Researcher: The binder covers a patch where several parts of the target meet: the N-terminal loop M1 to P4, the helical stretch S34 to F41, the strand residues D71 and V72 with C73 beside them, the helix running from P74 to L79, and the helix from F86 to S90. The target is a bacterial DUF2442 domain-containing protein.
Target sequence: MLSPHVVELEVQEPYKLWLRFDDGITGIVDLSDSAALGGVFAAWTDQDFWRSAHIVADSGAVAWGDGTEVDVCPQSLYLDVTGQSFDELSSEDLPAIAD
The binder is a 79-residue minibinder.
Starting binder: SEELRQMLRDMLTHMLRKSNTLVSKMDEDDAALANEFIAKIEAILADEDATARELFNLIKETKEEFRKRPSPDLQAVNQ

Folding the sequences together gives this model.
């Protein structure tokens, strides 16, 4: 699998996005845990800002507003949609990916 | 696989960009931690031969260390 890019998105509420990736995988992510972190994500409490979600064409990330401060990595979104965690790439999985 | 290795490099690139953007919002202690990992991420990305294992380990270390801090700016880098 090449590094995933988001190619289609639909904003849903609360704090949900429907996503399609360039490999055809689709799903819904729930970003409410990220929203609870606060910081730059506190801006998501403004509904107009939440609805400003858009795809960053060159990286395939999802960004909000002008795209400079609030975004979510497309790899994190892909792992979430496919039911995987980063930690599942454990030592047992890594021998298969080691050079 | 090379595909997974490239995905891990792209994750580090996003983490680096976010860290550089957010470090100015952090207090001194959090900024020092962010700058430590900025340097590590820059070094590993400059090494085109870094293995998928090495890339994974740095991402995991960064996520774990940033998660320990109450800083929402450090935790945002992990997203």
What holds the two together at the start?

Modeller: Mostly the binder's first helix. Its L4, M7, L8 and M11 lie against nonpolar parts of the target, while R17 and K18 form salt bridges with the target's D71, and K25 forms one with E69. The third helix adds F56, I59 and K63 around F86, and the C-terminal end reaches L37, G39 and F41. Structures and binding outcomes here are all computed, not measured, so whether any version really binds is unknown.

Researcher: Trial 1 is L8N. L8 sits on the first helix, against the target's F86. What does asparagine do there?

Modeller: L8N ranks worse, so the starting design remains the baseline. N8 gives up F86 and hydrogen-bonds to S90, both to its side chain and to its backbone. F56 also loses its contacts with L89 and L94. Probably the new polar bonds don't repay the lost nonpolar contact with the ring.

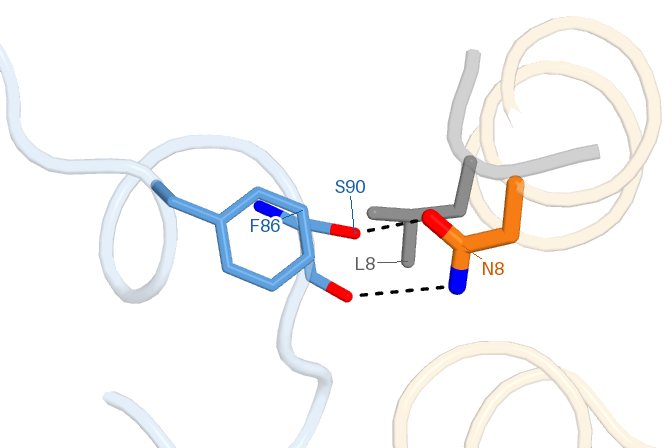
L8N on the binder, with the old side chain in gray, the new one in orange and the target's F86 and S90 in blue. Here and below, any dashes link polar atoms that lie close in one sampled model; the text follows the consensus of the predictions, so the two can differ.

Researcher: Trial 2 is M7F. M7, one helical turn before M11, touches the target's P4 and Q75.

Modeller: Predicted binding is stronger, and F7 joins the baseline. The phenylalanine keeps P4 and Q75 and also reaches L79 and L89. A larger nonpolar side chain likely fills more of this greasy pocket.

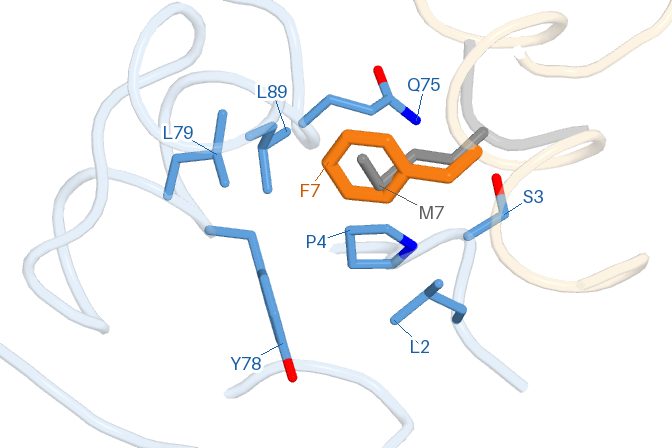
M7F on the binder, near the target's P4, Q75, L79 and L89.

Researcher: Trial 3 pairs two substitutions, D10L/Q79F. D10 hydrogen-bonds to the target's S3. Q79, the binder's last residue, hydrogen-bonds to S34, lies against L37 and F41, and makes backbone hydrogen bonds to C73 and S76.

Modeller: The pair is disfavored by the calculation, and neither substitution is kept. L10 only grazes S3 and Q75. F79 still touches S34 and F41 and keeps the backbone pairing with C73, but its other hydrogen bonds and its contact with L37 are gone. Losing polar partners at both sites may explain the result, though the trial can't say which substitution matters more.

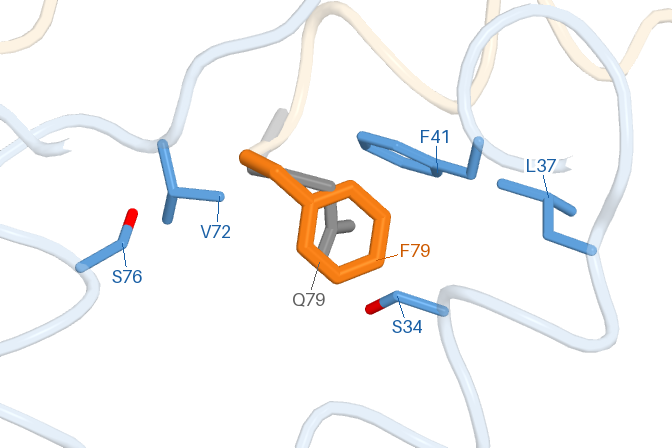
Q79F at the binder's C-terminus, near the target's S34, L37, F41 and S76.

Researcher: Trial 4 returns to position 7 with F7L. In the baseline, F7 touches P4, Q75, L79 and L89.

Modeller: F7L is predicted to bind more weakly, so F7 stays. L7 holds P4 and Q75 and picks up S3, but no longer reaches L79 or L89. Leucine is nonpolar too, so the shortfall is probably one of size.

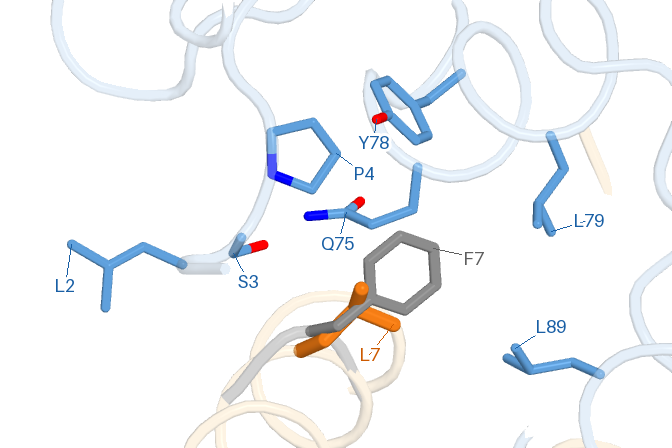
F7L on the binder, near the target's P4, Q75, L79 and L89.

Researcher: Trial 5 is S1T, at the very first residue, in a loop. S1 has no steady contact with the target.

Modeller: It ranks worse, and the baseline keeps S1. T1 comes only within glancing distance of I97. The contacts don't explain the drop.

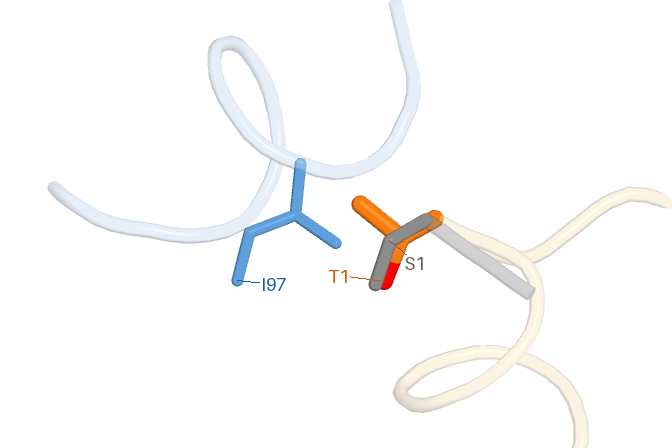
S1T at the binder's N-terminus, near the target's I97.

Researcher: Trial 6 is E3P. E3 is near the start of the first helix and rests against the target's L2. Proline is often a helix breaker, so does the position matter?

Modeller: It does, because proline is well tolerated in a helix's first turn. E3P is predicted to bind more tightly than the baseline and is carried forward with F7. P3 has only light contact with M1 and L2, so touch alone doesn't account for the gain. Removing a charge beside two nonpolar residues may help.

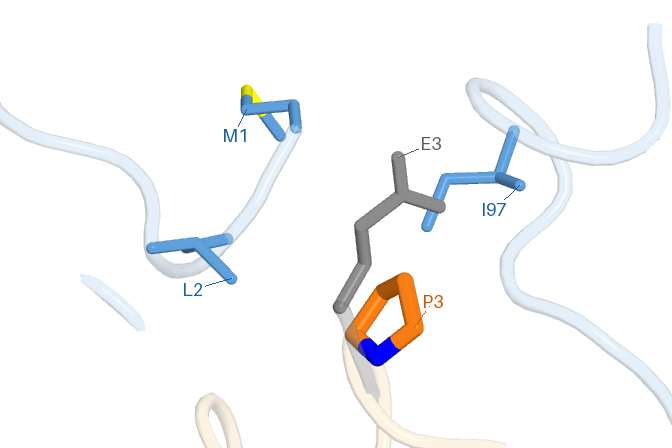
E3P near the start of the binder's first helix, with the target's M1, L2 and I97.

Researcher: Trial 7 is E65Q, on the third helix. E65 has no steady contact with the target.

Modeller: The predictions see practically no difference, so E65 stays. Q65 makes no steady contact either. K25 loses its packing against E69, with no visible effect on the ranking. A position facing away from the target would be expected to matter little.

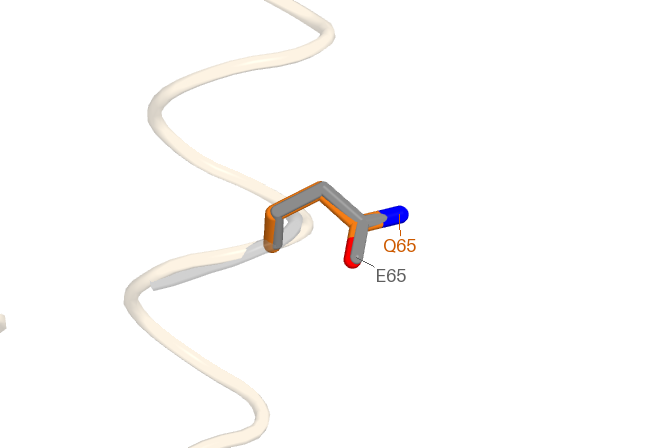
E65Q on the binder's third helix, with no target residue close enough to be drawn.

Researcher: Trial 8 joins S19A/K63M. S19, on the first helix, has no steady contact with the target. K63, on the third, lies against F86.

Modeller: The double substitution is predicted to stabilize the complex, and both changes enter the baseline. M63 still lies against F86, and A19 touches nothing on the target. Methionine offers the ring an uncharged, nonpolar partner, which may be part of the reason, but the two changes were never separated, so neither can claim the credit.

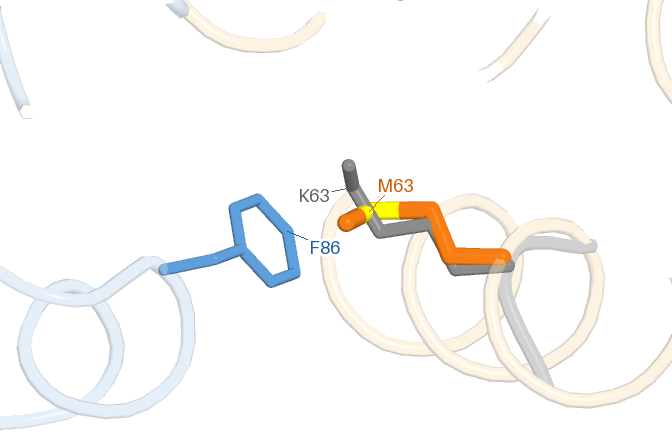
K63M on the binder's third helix, beside the target's F86.

Researcher: Trial 9 is L22I. L22, on the first helix, makes slight contact with the target's V40 and E69.

Modeller: The isoleucine version ranks worse; L22 is retained. I22 still brushes V40 but not E69, and nearby K25 loses its packing against V40. Isoleucine is as greasy as leucine, so its different shape is the likelier cause.

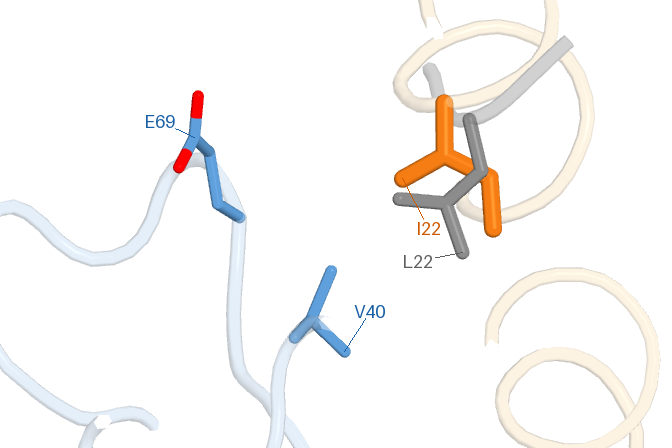
L22I on the binder's first helix, near the target's V40 and E69.

Researcher: Trial 10 tries a bulkier side chain at the same place, L22F. The old contacts are the same light ones, to V40 and E69.

Modeller: Predicted binding is weaker here too, and the baseline doesn't change. F22 makes fuller contact with V40, yet K25 loses its own contact there and P3 loses L2. The larger ring may crowd its neighbor, so a gain at one residue doesn't guarantee a better interface.

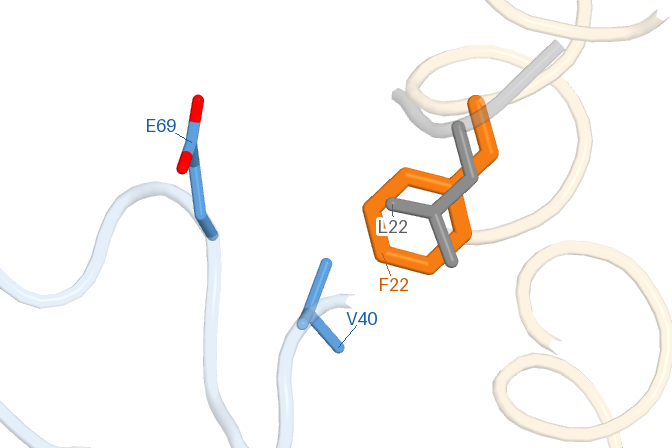
L22F on the binder's first helix, near the target's V40 and E69.

Researcher: Trial 11 is K60R. K60, on the third helix, forms a salt bridge with the target's D87.

Modeller: K60R ranks level with the baseline, which keeps its lysine. R60 sits near F86 and D87 without a clear salt bridge in the model. Both side chains are positively charged, so a similar general attraction to D87 may explain the tie.

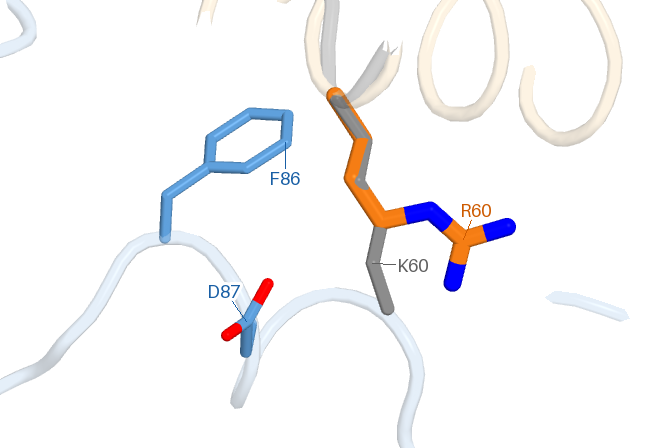
K60R on the binder's third helix, near the target's F86 and D87.

Researcher: Trial 12 is M11V. M11 lies between the target's Q75 and F86, in the middle of the first helix's contact face.

Modeller: The calculation disfavors valine, and M11 stays. V11 keeps Q75 but loses F86, and K18 no longer packs against D71. Valine is shorter than methionine, which probably leaves it unable to touch both sides.

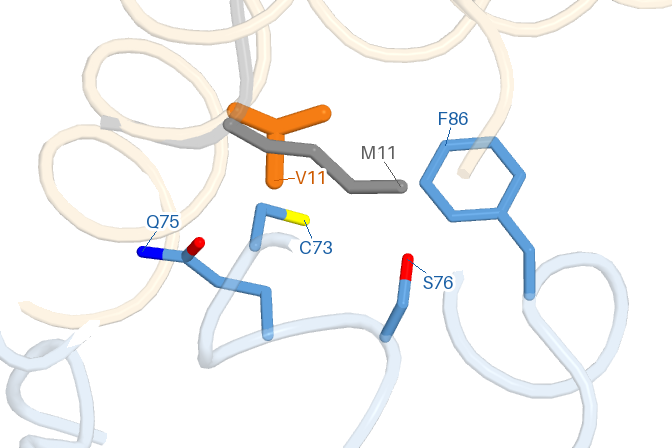
M11V on the binder's first helix, near the target's Q75 and F86.

Researcher: Trial 13 is K25G. K25 forms a salt bridge with the target's E69 and lies along V40.

Modeller: This one is predicted to destabilize the complex, so K25 is kept. G25 has no steady contact with the target: the salt bridge and the packing on V40 both disappear. With no side chain, glycine can supply neither charge nor nonpolar surface.

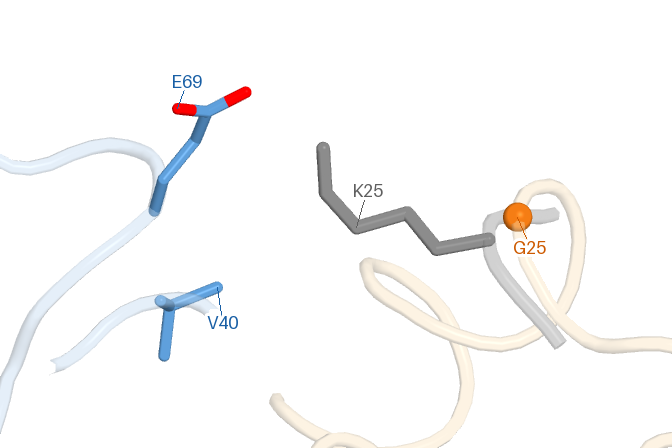
K25G on the binder's first helix, near the target's V40 and E69.

Researcher: Trial 14 is F7N. In the current baseline, F7 touches P4, Q75, L79, L89 and also I97. Can hydrogen bonds replace that?

Modeller: Not according to the prediction: F7N ranks worse, and the baseline stands. The N7 side chain hydrogen-bonds to Q75 and to the backbone of L2, and it touches L2 and S3. But the contacts with P4, L79, L89 and I97 are lost, and K60 loses its salt bridge with D87. A small polar side chain seems a poor match for a largely nonpolar pocket.

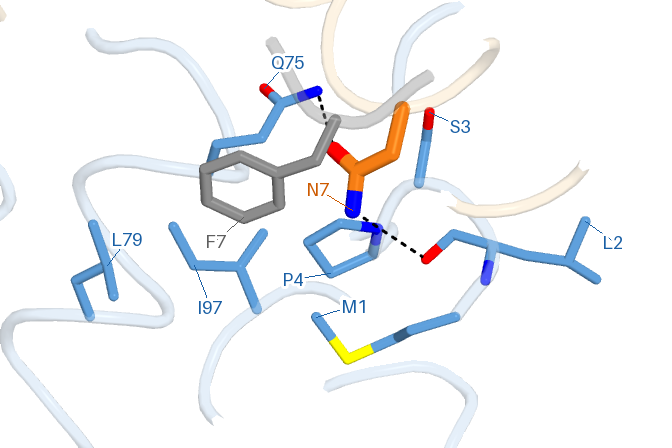
F7N on the binder, near the target's L2, S3, P4, Q75, L79 and I97.

Researcher: Trial 15 combines F7I/F56W. F7 has the contacts just described, and F56, on the third helix, touches F86, D87, L89 and S90.

Modeller: Predicted binding is far weaker, and both phenylalanines remain. I7 touches only S3, and W56 only F86. L8 and I59 also lose F86, and H14 loses P74. Two changes in bulk at once may upset how the helices settle on the target, but the trial doesn't show which does the damage.

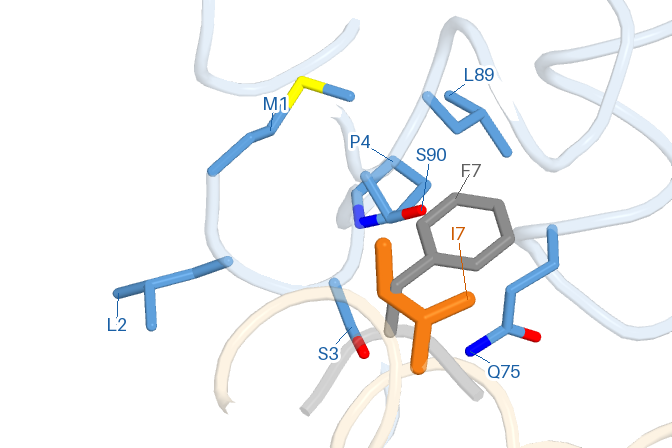
F7I on the binder's first helix, near the target's S3, P4, Q75 and L89.

Researcher: Trial 16 goes back to the first residue with S1I. S1 still has no steady contact with the target.

Modeller: S1I ranks far worse, and S1 stays. I1 makes no steady contact either, so the contacts offer no explanation for so large a drop.

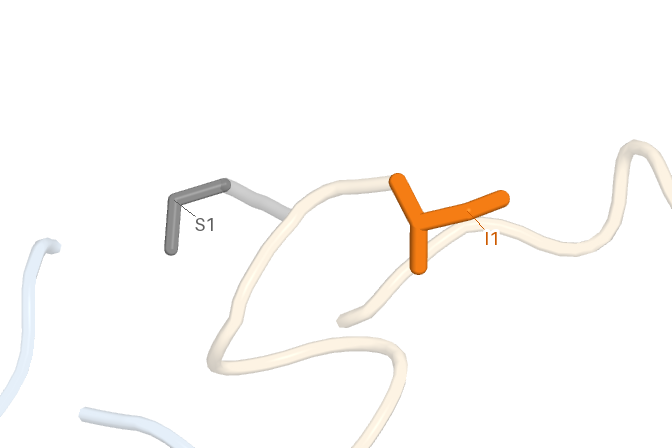
S1I at the binder's N-terminus, with the old binder laid onto the new pose and no target residue close enough to be drawn.

Researcher: Trial 17 is L4Q. L4, on the first helix, lies against the target's L89.

Modeller: Glutamine is predicted to bind more weakly, leaving L4 in the baseline. The Q4 side chain hydrogen-bonds to the backbone of L89 and touches L94. As an inference, a polar side chain gives up nonpolar contact that one hydrogen bond doesn't make good.

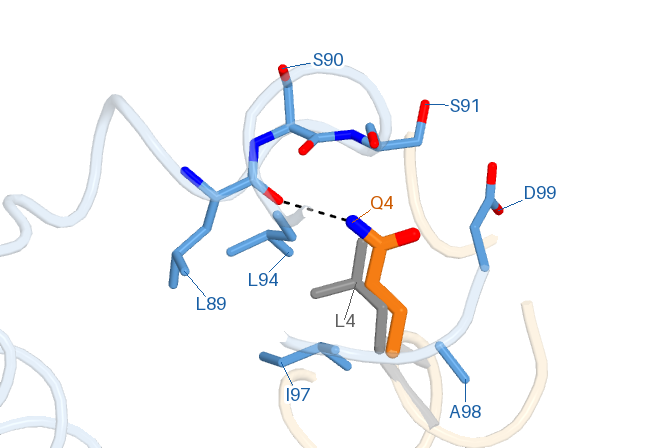
L4Q on the binder's first helix, near the target's L89 and L94.

Researcher: Trial 18 is a pair, R17L/L22V. R17 forms a salt bridge with the target's D71, and L22 lightly touches V40 and E69.

Modeller: The pair ranks far worse, so R17 and L22 both stay. Neither L17 nor V22 has a steady contact with the target, and K25 loses V40 as well. Losing the positive charge opposite D71 is a likely contributor, but the share due to each substitution is unknown.

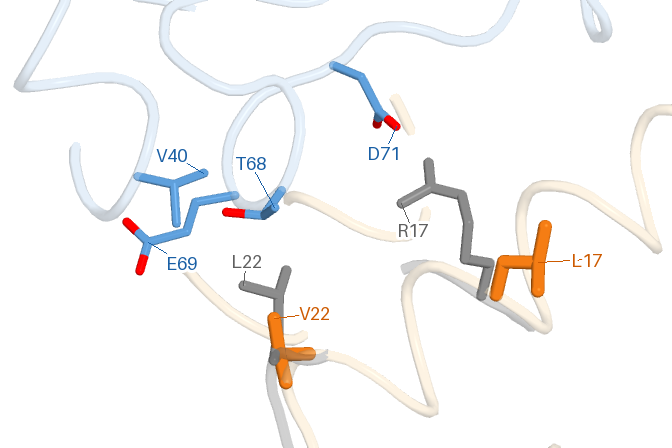
R17L and L22V on the binder's first helix, near the target's V40, E69 and D71.

Researcher: Trial 19 is P72D. P72, at the C-terminal end of the binder, rests on the target's G39.

Modeller: It is strongly disfavored by the calculation, and P72 is kept. D72 touches G38 and G39 and its side chain hydrogen-bonds to the backbone of G39, while F7 loses L89 and K25 loses V40. Swapping a nonpolar residue for a charged one may be costly here, though the local contacts alone don't explain the size of the drop.

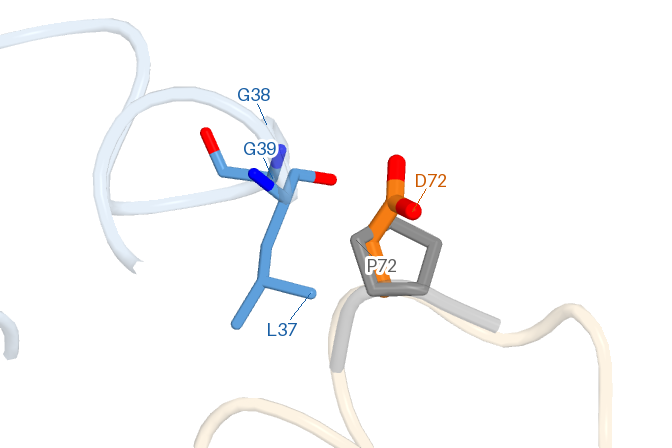
P72D near the binder's C-terminus, beside the target's L37, G38 and G39.

Researcher: So which design ends up best?

Modeller: The baseline set in trial 8, which carries E3P/M7F/S19A/K63M. It ranks far better than the starting design, and its interface is predicted with confidence.
Final binder: SEPLRQFLRDMLTHMLRKANTLVSKMDEDDAALANEFIAKIEAILADEDATARELFNLIKETMEEFRKRPSPDLQAVNQ

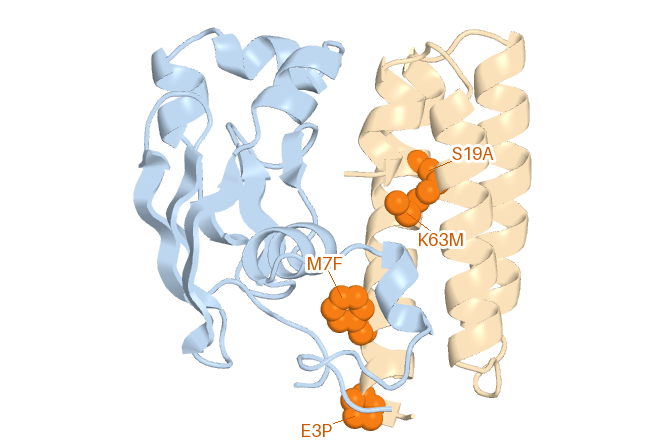
The whole final complex, with the target in pale blue, the binder in pale orange and the side chains that differ from the start as orange spheres.

Researcher: What, then, does this target want from a binder?

Modeller: The predictions favor a first helix with a nonpolar face. Position 7 does best with phenylalanine, which reaches P4, Q75, L79, L89 and I97; methionine, leucine and asparagine all rank lower, as does isoleucine when paired with F56W. Positions 4 and 8 favor leucine over the polar residues tried, and position 11 favors methionine over valine. Leucine at 22 outranks isoleucine and phenylalanine.

Researcher: And the charges?

Modeller: Further along that helix, positive side chains suit the target's acidic D71 and E69. K25 has direct support; R17 was changed only together with L22. At position 60, lysine and arginine rank alike near D87. Around F86, M63 belongs to a favored pair, so its own share is open. Proline is preferred at 3 over glutamate, and at 72 over aspartate.

Researcher: What should a designer avoid?

Modeller: Trading nonpolar contact for a few hydrogen bonds, as at 4, 7 and 8, and trimming side chains that bridge two target residues, as at 11. Leave S1 alone too: threonine and isoleucine both rank lower, for reasons the contacts don't reveal. D10 and Q79 are best kept as a pair, since they were only changed together.